Interviewer: The site has an arginine on a helix, with glutamates nearby. What protein is this, and what faces it?

Designer: The target is a DUF3850 domain-containing protein from Fusobacterium, possibly one domain of it, and the binder is a nanobody. All structures and effects here are computed predictions about the interface, not measurements.

Interviewer: The target sequence is: MKQVITFKSNPDYYEKEKLGLKCNTVRVFELCDDREYILRDIMSEEIKKEDVVLKIENNETGETFERMISDLTFFATNGVEIYVISWIHKDEVV

The starting nanobody, numbered sequentially along its chain, is: QVQLQESGGGLVQAGGSLRLSCAASGSDLAGYSMGWYRQAPGKQREFVAISRGGKTNYAGSVKGRFTISRDNAKNTVYLQMNSLEPEDTAVYYCNVAYETGLYWGQGTQVTVSA

What happens with glutamate in place of Lys55, in the binder's CDR2?

Designer: Predicted binding is about the same, so the starting design stays. Lysine only grazes the target's Glu30 and Leu31, and glutamate grazes just Leu31, so little is gained or lost.

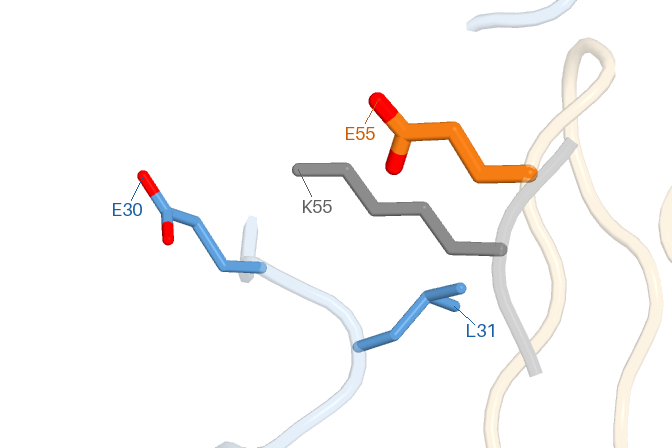
Glutamate in place of Lys55 near target Glu30 and Leu31, with old side chains gray, new ones orange and target residues blue. These views use one predicted model apiece and draw its polar contacts as dashes; the text counts only contacts that most of the models share.

Interviewer: And isoleucine in place of Ser33 in CDR1, with phenylalanine in place of Tyr98 in CDR3?

Designer: This mutant is expected to be a weaker binder, and its placement is uncertain. Ser33 hydrogen-bonds to the target's Arg40 and Glu81, which isoleucine's side chain cannot do, while Tyr98 only brushes Phe74 and Ala76. That suggests position 33, but the replacements aren't separated.

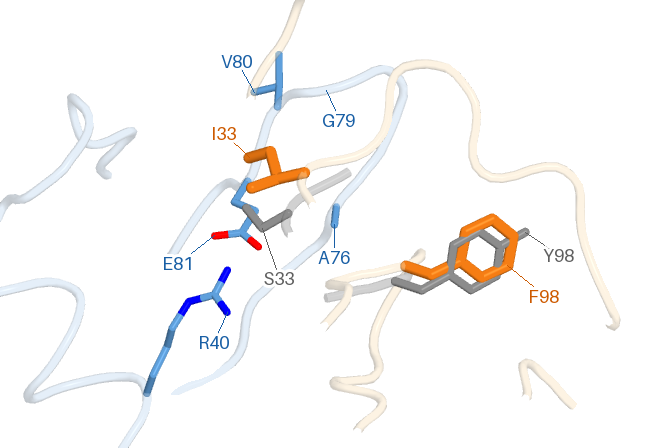
Isoleucine in place of Ser33 and phenylalanine in place of Tyr98, with target Arg40, Ala76 and Glu81.

Interviewer: What about glycine in place of Glu99 and threonine in place of Gly101, both in CDR3?

Designer: Together they are expected to make a stronger binder, which becomes the best design so far. Position 99 keeps its backbone hydrogen bond to the target's Ala76, and threonine lightly touches Met43 as well as Phe74. The binder's Asn57 gains a bond to the backbone of target Leu31. Neither replacement can be credited alone.

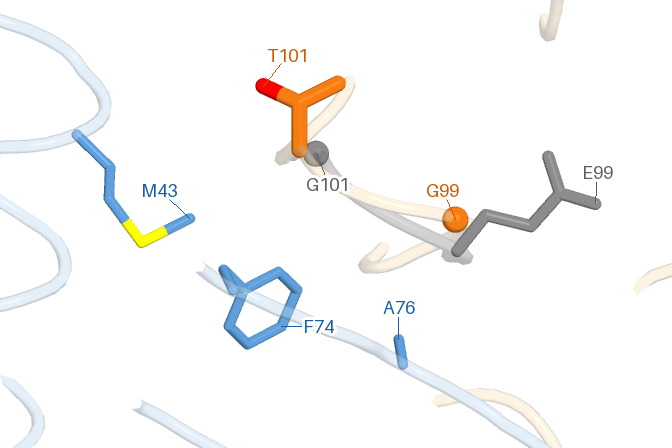
Glycine in place of Glu99 and threonine in place of Gly101, with target Met43, Phe74 and Ala76.

Interviewer: Aspartate in place of Asn57, in CDR2?

Designer: Expected binding hardly changes, so asparagine stays. Aspartate gives up the Leu31 contacts but rests against the target's Cys32 and hydrogen-bonds to Tyr37. That may offset losses elsewhere, including the bond from binder Asn95 to target Arg40.

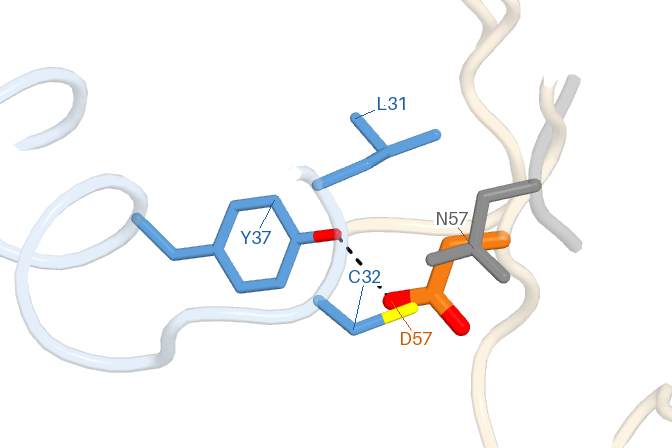
Aspartate in place of Asn57, with target Leu31, Cys32 and Tyr37.

Interviewer: How does proline fare in place of Ala30, in CDR1?

Designer: A weaker binder is expected. Alanine's light touch on the target's Asn78 disappears, as does Asn57's bond to Leu31, despite new packing elsewhere. Proline restricts the backbone and may reshape the loop.

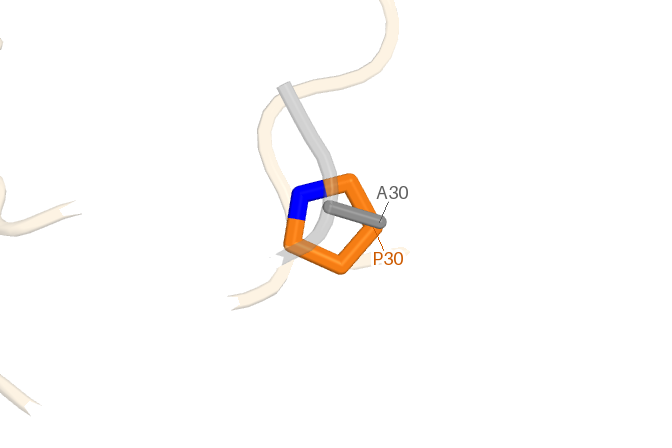
Proline in place of Ala30, with no target residue close enough to draw.

Interviewer: Glutamine in place of Ser33?

Designer: The mutant is expected to bind more weakly. In the best design so far, serine hydrogen-bonds to the target's Glu81. Glutamine bonds to Arg40 instead, and Asn57's bond to Leu31 is lost. The longer side chain may shift the fit.

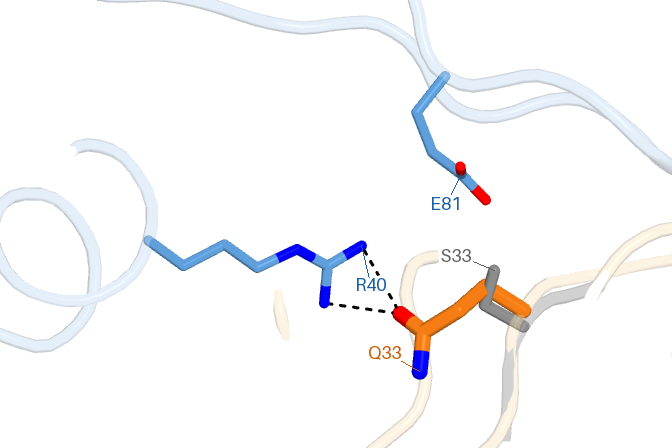
Glutamine in place of Ser33, with target Arg40 and Glu81.

Interviewer: And tyrosine in place of Ile50, in CDR2?

Designer: That is expected to be a weaker binder. Isoleucine nestles against the target's Leu31, whereas tyrosine finds no lasting contact. The binder's Arg52 and Asn57 also lose interactions with Leu31, so the ring probably fits this hydrophobic spot poorly.

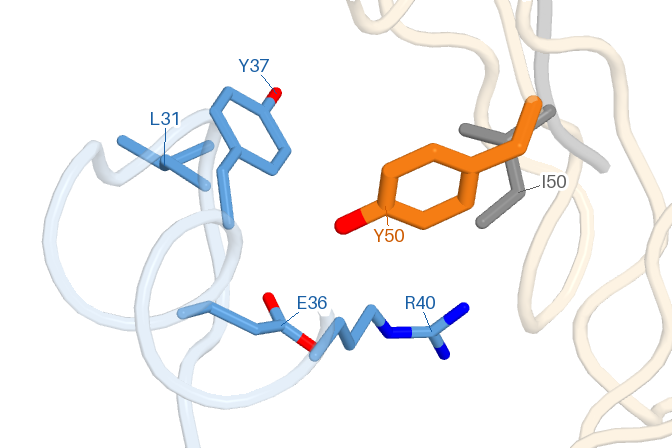
Tyrosine in place of Ile50, with target Leu31, Glu36, Tyr37 and Arg40.

Interviewer: What does tyrosine do in place of Gly99?

Designer: It is expected to weaken binding. The backbone bond to the target's Ala76 survives and the ring adds nothing, so the contacts don't explain the decline.

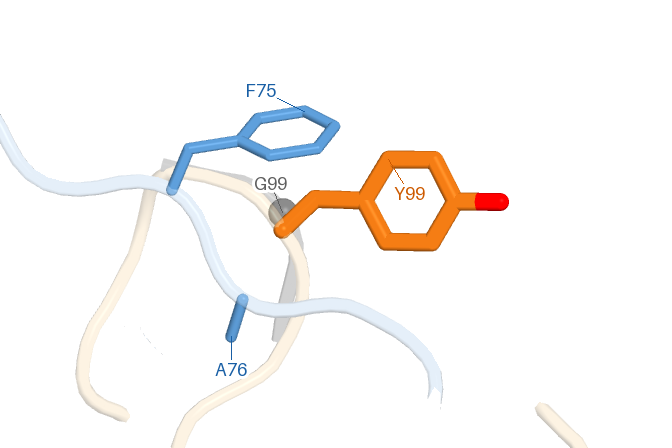
Tyrosine in place of Gly99, with target Phe75 and Ala76.

Interviewer: Isoleucine in place of Gly31 in CDR1, with methionine in place of Leu102 in CDR3?

Designer: A far weaker binder is expected, with no reliable docking arrangement. Gly31 makes a backbone hydrogen bond with the target's Gly79, and Leu102 lies against Arg40, Met43 and Phe74. Either replacement could disturb a close fit.

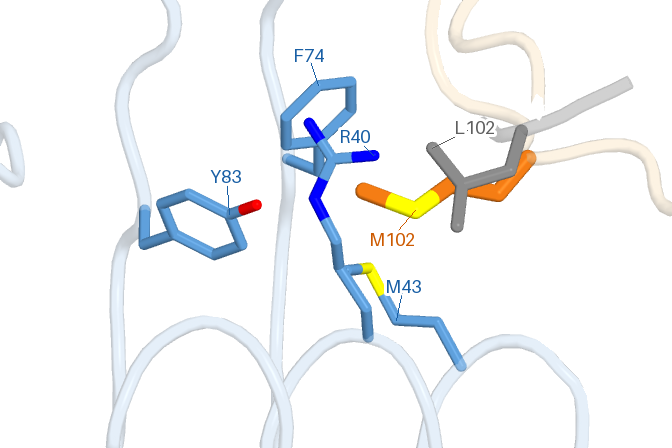
Methionine in place of Leu102, with target Arg40, Met43 and Phe74.

Interviewer: How about arginine in place of Ser33?

Designer: This mutant is expected to be a weaker binder. Serine's hydrogen bond to the target's Glu81 gives way to a salt bridge with Glu36 and packing against Arg40 and Glu81. But it puts positive charge beside Arg40, and Asn57 loses its Leu31 bond. As with glutamine, length may be the problem.

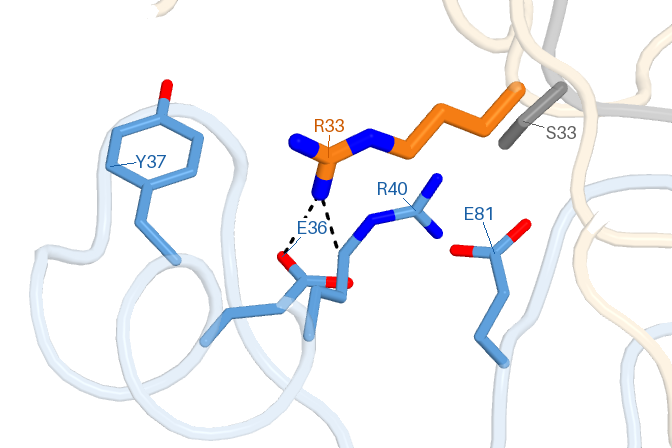
Arginine in place of Ser33, with target Glu36, Arg40 and Glu81.

Interviewer: Tyrosine in place of Ser33, together with valine in place of Gly99?

Designer: The pair is expected to bind far more weakly, and the model cannot place it with confidence. Both replacements add bulk where small residues hydrogen-bond to the target, at Glu81 and Ala76 respectively. Their shares of the loss are unknown.

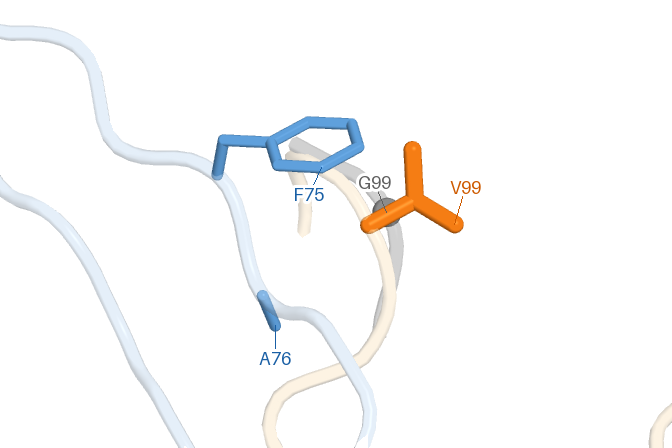
Valine in place of Gly99, with target Phe75 and Ala76.

Interviewer: What about glutamate in place of Tyr58, in CDR2?

Designer: It is expected to be a stronger binder and becomes the best design so far. Neither residue has a steady contact with the target. The binder's framework Arg45 gains packing and a backbone hydrogen bond with target Glu46, so the effect is presumably indirect.

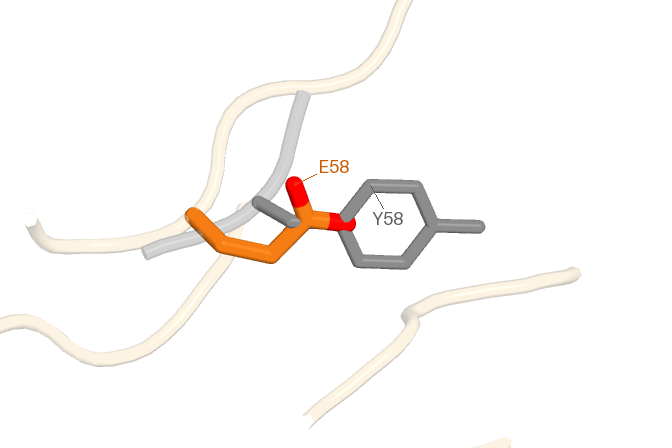
Glutamate in place of Tyr58, with no target residue close enough to draw.

Interviewer: Tyrosine in place of Ala97 and isoleucine in place of Thr101, in CDR3?

Designer: The expectation is a far weaker binder, with no dependable position on the target. Ala97 sits against the target's Phe74, which Thr101 skims. Larger side chains may crowd that ring, though either or both could be responsible.

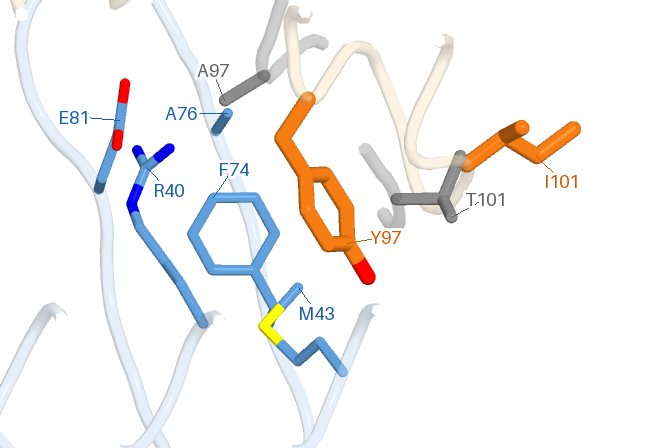
Tyrosine in place of Ala97 and isoleucine in place of Thr101, laid onto the earlier design's pose, with target Arg40, Met43 and Phe74.

Interviewer: And alanine in place of Leu102?

Designer: This single replacement is expected to make a far weaker binder, and the complex becomes uncertain. Leucine spans the target's Arg40, Met43 and Phe74. Alanine is probably too short to cover that largely nonpolar surface.

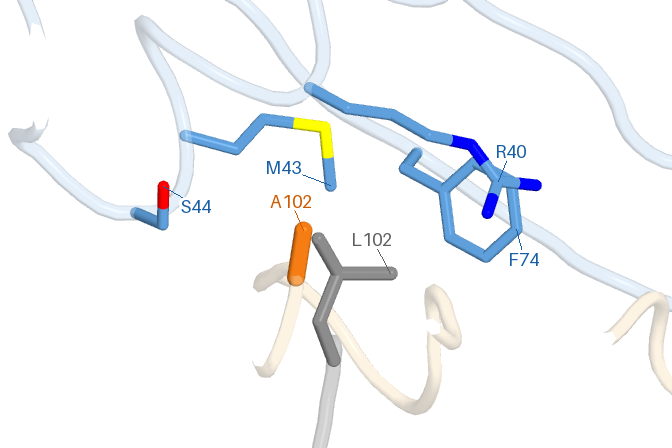
Alanine in place of Leu102, with target Arg40, Met43 and Phe74.

Interviewer: What happens with tyrosine in place of Arg52, in CDR2?

Designer: Binding is expected to be far weaker. Arginine forms salt bridges with the target's Glu36 and Glu81 and hydrogen-bonds to the Phe29 backbone, despite lying near Arg40. Tyrosine bonds to the backbone from Gly79 to Glu81, but that apparently cannot replace the charge pairing. Framework bonds to target Glu46 also go.

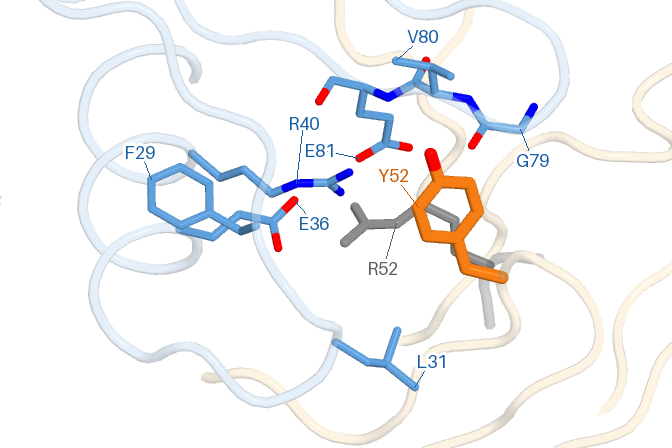
Tyrosine in place of Arg52, with target Phe29, Glu36, Gly79 and Glu81.

Interviewer: And glutamate in place of Lys55, on the present design?

Designer: Now it is expected to be a far stronger binder, and it is carried forward. Here lysine has a salt bridge with the target's Glu30, while glutamate merely brushes Leu31. The binder's Ala30 gains a backbone hydrogen bond to target Asn78, but the contacts don't account for so large a gain. The earlier neutral result suggests that the surrounding sequence matters.

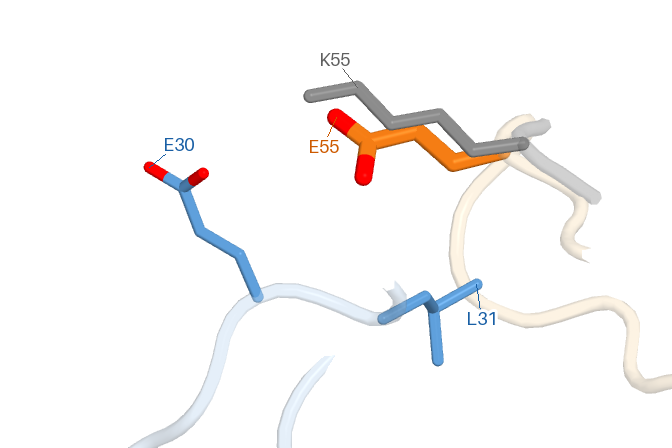
Glutamate in place of Lys55, with target Glu30 and Leu31.

Interviewer: Serine in place of Tyr32, in CDR1?

Designer: That mutant is expected to be a weaker binder. Tyrosine lies across the target's Ala76, Thr77 and Asn78, whereas serine only just reaches Glu81. Ala30's bond to Asn78 also disappears. The ring's breadth seems to matter.

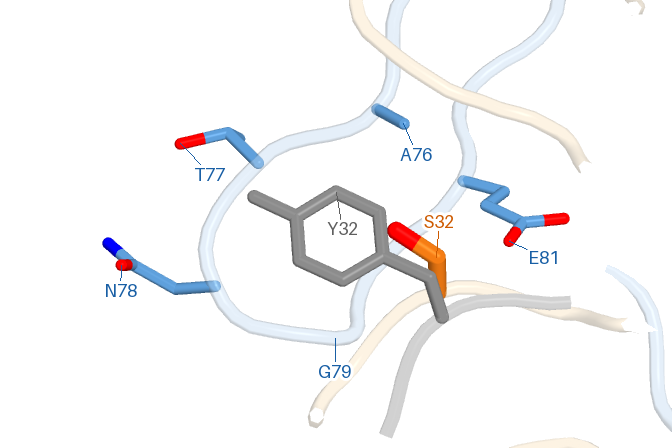
Serine in place of Tyr32, with target Ala76, Thr77, Asn78 and Glu81.

Interviewer: Which design comes out best overall?

Designer: The one with glutamates in place of Lys55 and Tyr58, glycine in place of Glu99 and threonine in place of Gly101. It is expected to be a far stronger binder than the start, with a confidently predicted interface.

Its sequence is: QVQLQESGGGLVQAGGSLRLSCAASGSDLAGYSMGWYRQAPGKQREFVAISRGGETNEAGSVKGRFTISRDNAKNTVYLQMNSLEPEDTAVYYCNVAYGTTLYWGQGTQVTVSA

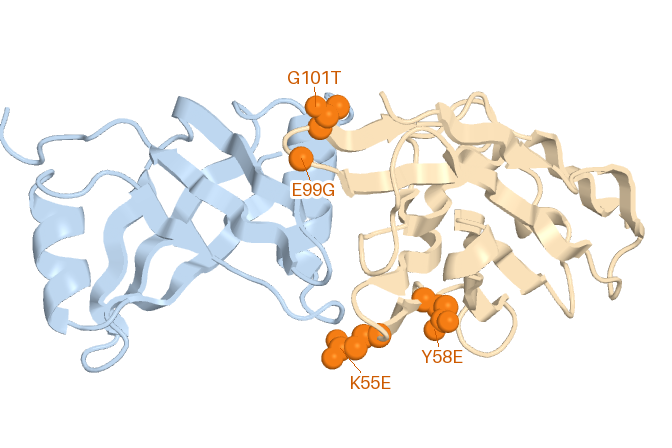
The final complex, with the target pale blue, the binder pale orange and side chains that differ from the start as orange spheres.

Interviewer: So what does this target want from a binder?

Designer: The predictions favor arginine at binder position 52 for the target's Glu36 and Glu81, and a small serine at 33 for Arg40 and Glu81. They favor leucine at 102 over Arg40, Met43 and Phe74, isoleucine at 50 against Leu31, and tyrosine at 32 along Ala76 to Asn78. Glycines at 31 and 99 supply backbone bonds to Gly79 and Ala76. At the margins, glutamate is favored at 58 and, in this background, at 55.

They argue against proline at 30, bulk at 33, 50 or 99, trimming 32 or 102, and removing the charge at 52, even when the replacement makes new contacts.